The target is the psi subunit of DNA polymerase III from Avibacterium, or possibly one domain of it. Psi belongs to the clamp loader of the bacterial replication machinery.

Target sequence: MNRYQLLLQSMGIVQWKLVRPDSLKGSVNIPVNENIRLIIISETELLFSPLLRDILTSLDITQEQYLVINFDLIPHFKINHPVYYWFLNDDPEKIHQAQNYCRTFLDKWVSPRWERFMEDPVAKRNLWTQIQRKGL

The starting design is a 70-residue minibinder: MTREEYENIREKMPFLHHILGEVTPEEEERLFQKLVRRYEEEKEFISEENFYDWMFDVGMEFRAEEAAKQ

The site is helical. One stretch of the target supplies L51, D54, I55, T57 and S58, and another supplies F117, K124, R125, L127 and W128, so hydrophobic side chains lie among polar and charged ones. The binder meets them with M13 in a loop, P14, F15, L16, H18 and I19 in helix 2, and Y52, D53, F56 and D57 in helix 4. All structures and effects on binding here are computed, and none has been tested by experiment.

## Variant 1: F15T and I19E

Following F15T and I19E, predicted binding is reduced. The binder's F15 normally lies among the target's L51, I55, F117, K124, L127 and W128, with a backbone hydrogen bond to S58, while I19 rests against K124, R125 and W128. The variant cannot be placed reliably on the target. Exchanging hydrophobic side chains for a small polar one and a charged one probably removes useful packing, though their effects cannot be separated. The starting design stays.

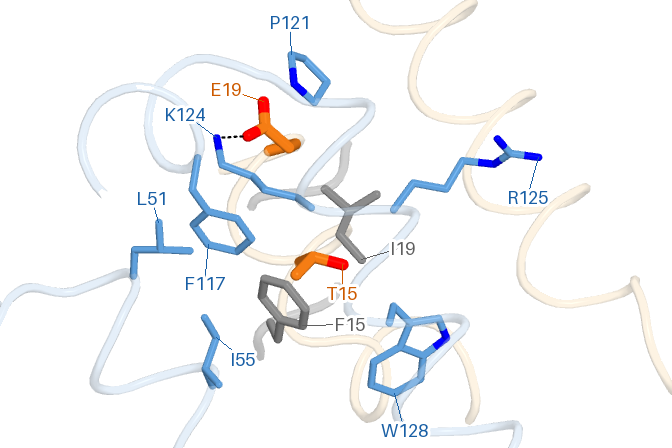
F15T and I19E, with old side chains in gray, new ones in orange and target residues in blue, including L51, I55, F117, K124, R125 and W128. Here and below, any dashes link polar atoms that lie close in one sampled model; a bond that most other predictions lack is treated as absent in the text.

## Variant 2: H18Y

H18Y makes the binder less sticky toward the target in the model. In helix 2, H18 touches the target's L51 and D54 and forms a hydrogen bond with D54. With tyrosine, no dependable binding arrangement emerges. Its longer side chain may be unable to put a hydrogen bond donor where histidine does, so H18 remains.

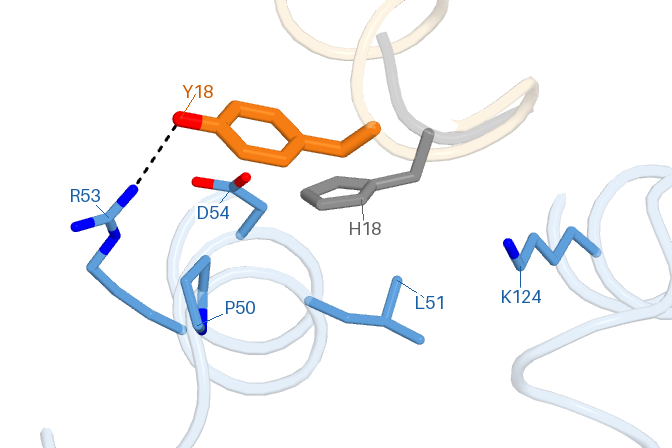
H18Y near the target's P50, L51, R53, D54 and K124.

## Variant 3: V36A

The V36A variant is predicted to bind far more strongly than the starting design. Position 36 is in the binder's helix 3, and neither valine nor alanine there keeps in contact with the target, so contacts do not explain the gain. Alanine suits helices better than branched valine and may help the binder settle into its bound shape. V36A is carried forward.

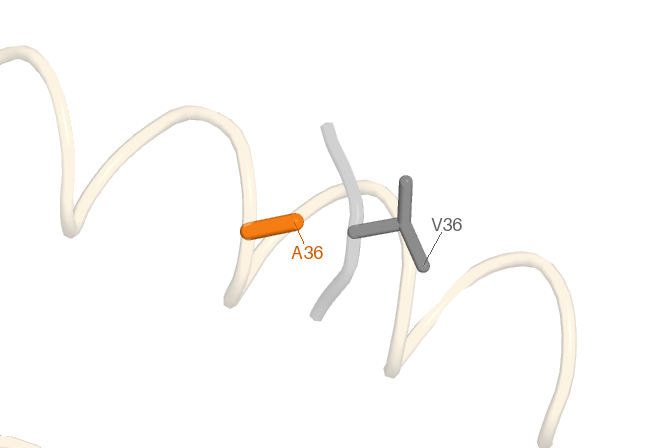
V36A, with no target residue close enough to be drawn.

## Variant 4: F15L

F15L against the best design so far: much weaker predicted binding. Leucine keeps the position hydrophobic, yet the model no longer settles on a complex. The likely reason is that a smaller, branched side chain cannot fill the space that the flat ring occupies among the target's L51, I55, F117, L127 and W128. F15 is kept.

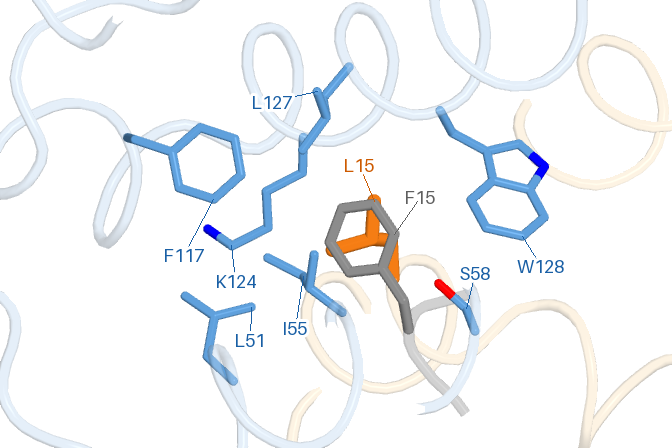
F15L among the target's L51, I55, S58, F117, K124, L127 and W128.

## Variant 5: V23Y

After V23Y, the binder is expected to hold the target more loosely than the best design so far does. This loop position makes no lasting contact with the target as either residue, leaving the loss unexplained by contacts. A bulky ring might disturb the loop that follows helix 2. Valine stays.

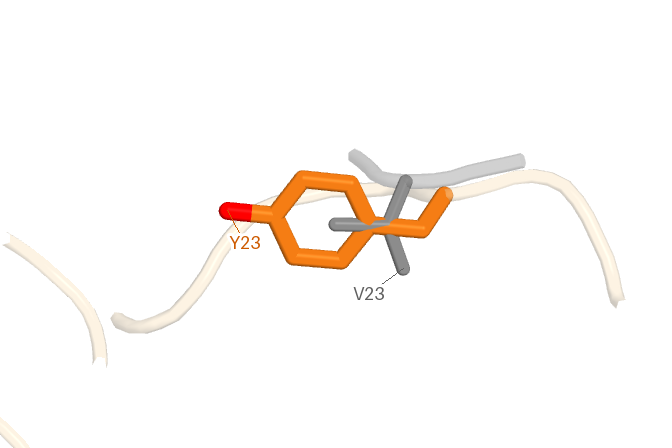
V23Y, with no target residue in drawing range.

## Variant 6: D57S

D57S, in the binder's helix 4, strongly disfavors binding in the model. D57 forms a salt bridge with the target's R125, pairing a negative carboxylate with a positive guanidinium group. Serine is shorter and neutral, and the variant has no trustworthy bound position. Loss of the charge pair is the probable cause, and the substitution is dropped.

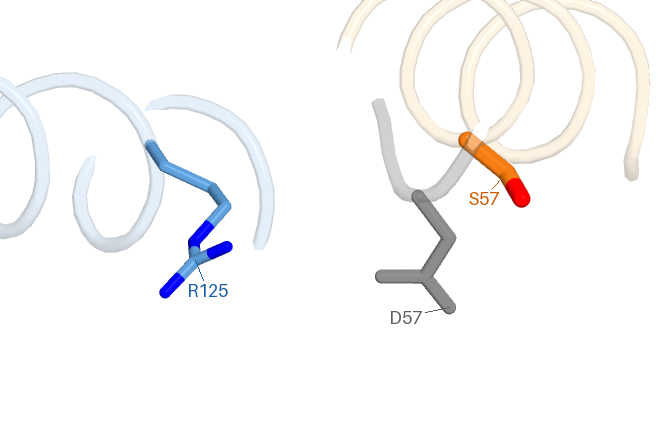
D57S beside the target's R125.

## Variant 7: P14K and D53S

With P14K and D53S, computed binding falls sharply. In the best design so far, P14 lies against the target's D54, T57 and S58, and D53 engages R125 through both a backbone hydrogen bond and a salt bridge. The variant's placement is uncertain. Replacing a compact ring or removing an acidic group could each do harm, and this pair alone cannot tell us which does. Neither is kept.

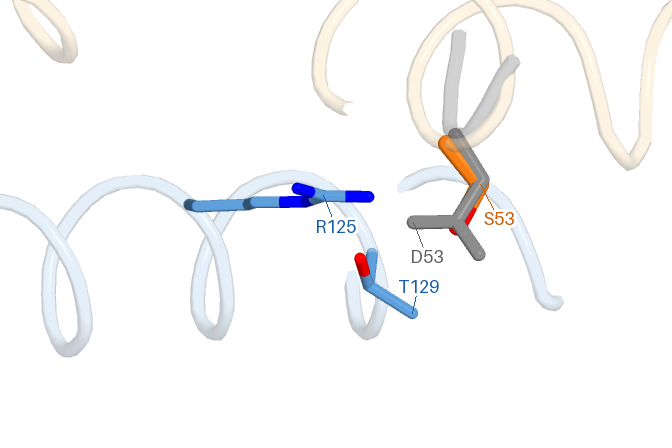
D53S near the target's R125 and T129, with the variant laid onto the earlier design's pose.

## Variant 8: I19M

I19M is predicted to leave the binder far less sticky. Isoleucine in helix 2 fits against the target's K124, R125 and W128, whereas methionine yields no reliable complex. Lysine and arginine have hydrocarbon stems that can contact a nonpolar neighbor, and a stiff, branched side chain may suit that surface better than a flexible one. I19 is retained.

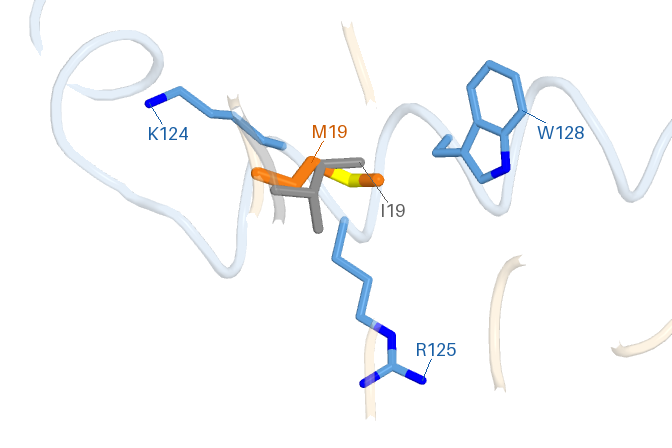
I19M next to the target's K124, R125 and W128.

## Variant 9: H18R

For the H18R variant, modelled binding is much weaker than for the best design so far. At this stage H18 touches the target's L51, D54 and K124 and still hydrogen-bonds to D54. Arginine could in principle pair with that aspartate, but no convincing bound arrangement appears. Like tyrosine, it may be too long, and it would also bring positive charge near K124. Histidine stays.

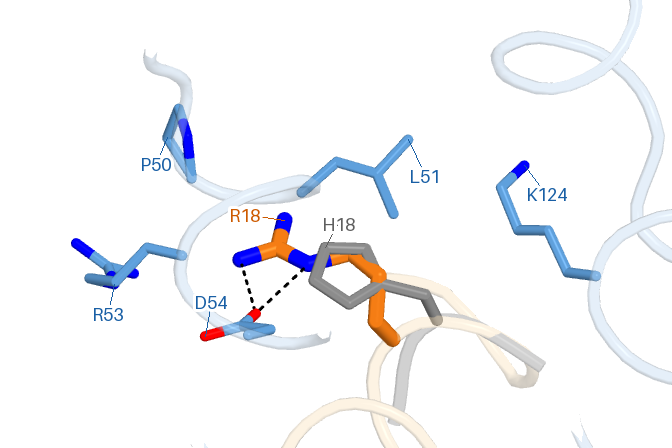
H18R near the target's P50, L51, R53, D54 and K124.

## Variant 10: P14K

P14K alone, compared with the best design so far: far weaker predicted binding. Proline's fit against the target's D54, T57 and S58 gives way to an unresolved placement, despite the chance for lysine to pair with D54. Proline probably provides both a compact surface and a rigid start to helix 2, so it is kept. P14K is enough to account for the loss in variant 7, leaving the effect of D53S unknown.

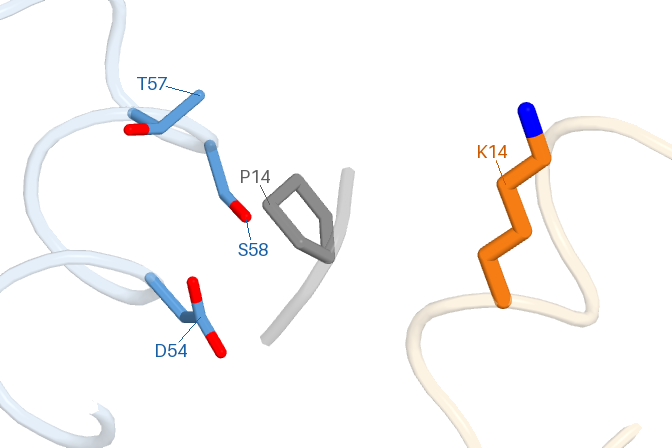
P14K by the target's D54, T57 and S58, with the variant laid onto the earlier design's pose.

## Variant 11: F15E and H18W

After F15E and H18W, the binder's expected grip on the target is much looser. The model gives no firm position from which to read new contacts. Glutamate would put a charge in the largely hydrophobic pocket that holds F15, and tryptophan would put a large ring where H18 bonds to the target's D54. Either could be responsible, and both are discarded.

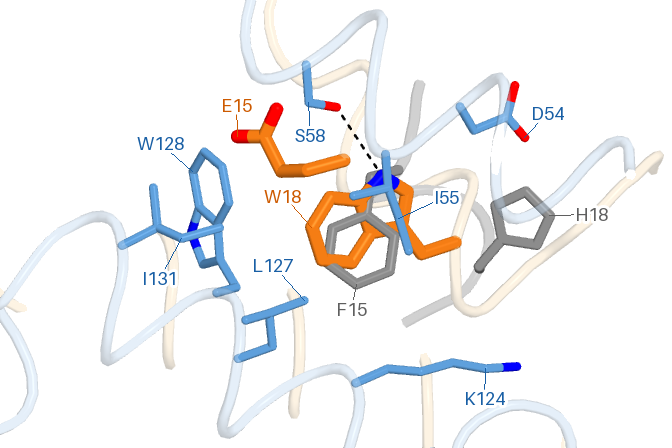
F15E and H18W with the target's D54, I55, S58, K124, L127, W128 and I131.

## Variant 12: D57N

D57N weighs heavily against binding in the prediction. Asparagine has nearly the shape of aspartate and can form hydrogen bonds, but it cannot make the salt bridge to the target's R125, and the complex becomes uncertain. Together with D57S, this suggests that the negative charge itself matters. D57 remains.

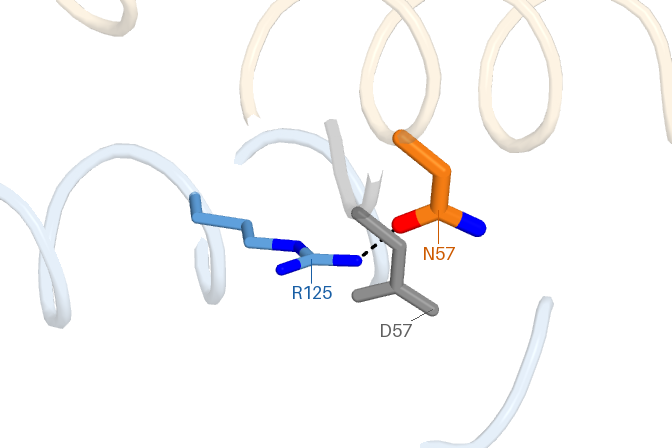
D57N beside the target's R125.

## Variant 13: E44P and M60E

Following E44P and M60E, predicted binding is enhanced. Position 44, in helix 3, has no sustained target contact before or after. In helix 4, M60 only grazes the target's R125, whereas E60 forms a salt bridge with it, joining the binder's D53 and D57. That pairing is a plausible source of the gain, but the proline could also act through the binder's shape, and neither substitution is tested alone. Both are carried forward.

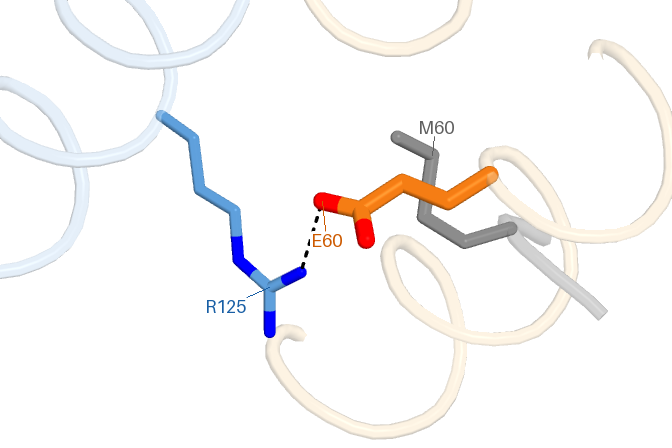
M60E beside the target's R125.

## Variant 14: P14A and H18F

Together, P14A and H18F render the binder much less sticky in the model. Alanine lacks the proline ring that meets the target's D54, T57 and S58, and phenylalanine's side chain cannot reproduce histidine's hydrogen bond to D54. No credible bound position is found. The result agrees with earlier substitutions at both positions, without showing which contributes more. Neither is adopted.

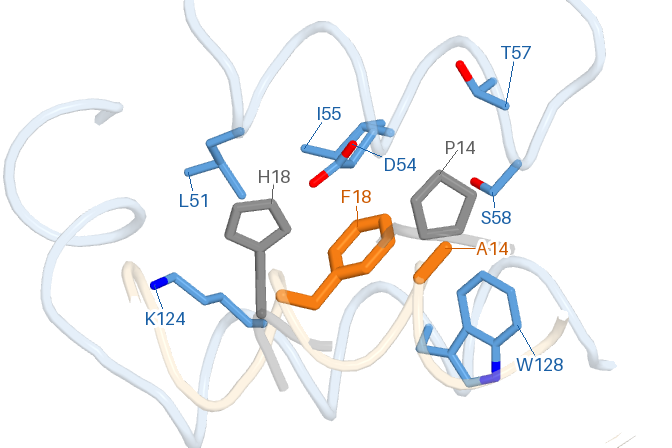
P14A and H18F with the target's L51, D54, I55, T57, S58, K124 and W128.

## Variant 15: F15W

The F15W variant is computed to bind far more weakly than the best design so far. Tryptophan still touches the target's I55, K124, L127 and W128, hydrogen-bonds to S58 and now reaches D54, but it loses L51 and F117. The binder's H18 gains contact with P50 and a backbone hydrogen bond to K124, while L16 and I19 both come away from W128. The larger ring seems to shift helix 2, exchanging hydrophobic packing for contacts that do not compensate. F15 stays.

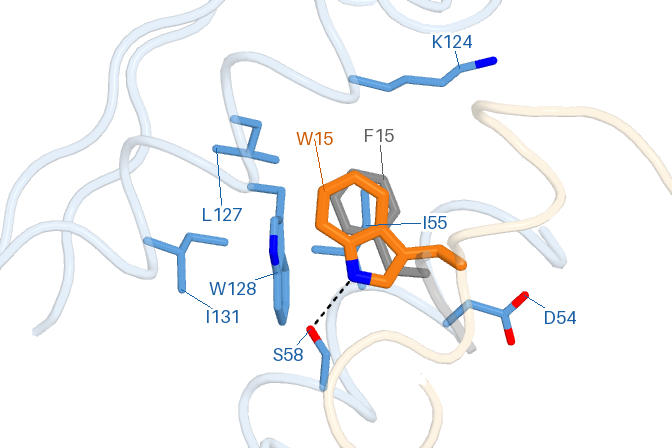
F15W among the target's D54, I55, S58, K124, L127, W128 and I131.

## Variant 16: M13Y

M13Y against the best design so far: stronger predicted binding. In the loop just before helix 2, methionine by now touches the target's S58 and W128, and tyrosine touches the same residues. The gain therefore comes with no new partner, though a rigid aromatic ring may cover that surface better than a flexible chain. M13Y is kept.

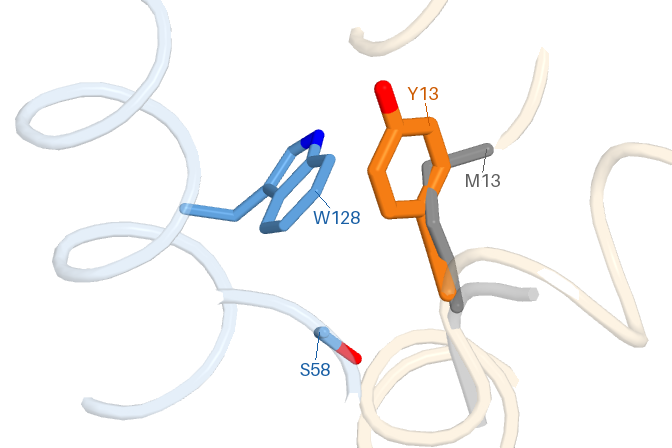
M13Y next to the target's S58 and W128.

## What the target wants

The best design overall carries M13Y, V36A, E44P and M60E, and is predicted to bind far better than the start, with a confidently modelled interface.

Final sequence: MTREEYENIREKYPFLHHILGEVTPEEEERLFQKLARRYEEEKPFISEENFYDWMFDVGEEFRAEEAAKQ

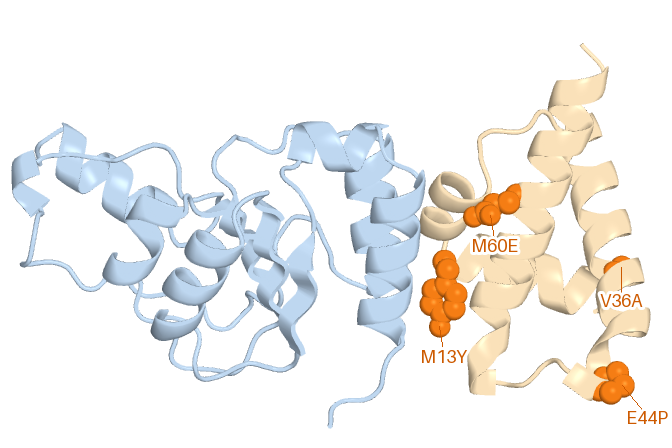
The whole final complex, with the target in pale blue, the binder in pale orange and side chains that differ from the start as orange spheres.

The predictions favor a closely fitted hydrophobic center. Phenylalanine at binder position 15 suits the pocket formed by the target's L51, I55, F117, K124, L127 and W128, where both smaller leucine and larger tryptophan fare much worse. The target's W128 is also surrounded by the binder's Y13, L16, I19, Y52 and F56. Tyrosine is preferred to methionine at 13, and isoleucine to methionine at 19. L16, Y52 and F56 are never varied, so their preferences remain open.

Around the target's D54, the models favor a compact, rigid proline at binder position 14 and a hydrogen-bonding histidine at 18. Facing the target's R125, they favor negative charge, most clearly at 57, with D53 and E60 also forming salt bridges in the best design. Away from the interface, they prefer alanine to valine at 36, for reasons the contacts do not reveal.

The predictions argue against resizing F15, replacing P14, putting larger side chains at 18, neutralizing D57 or adding an aromatic ring at loop position 23. Even substitutions that look conservative, such as F15L, I19M and D57N, carry a large predicted cost against this target.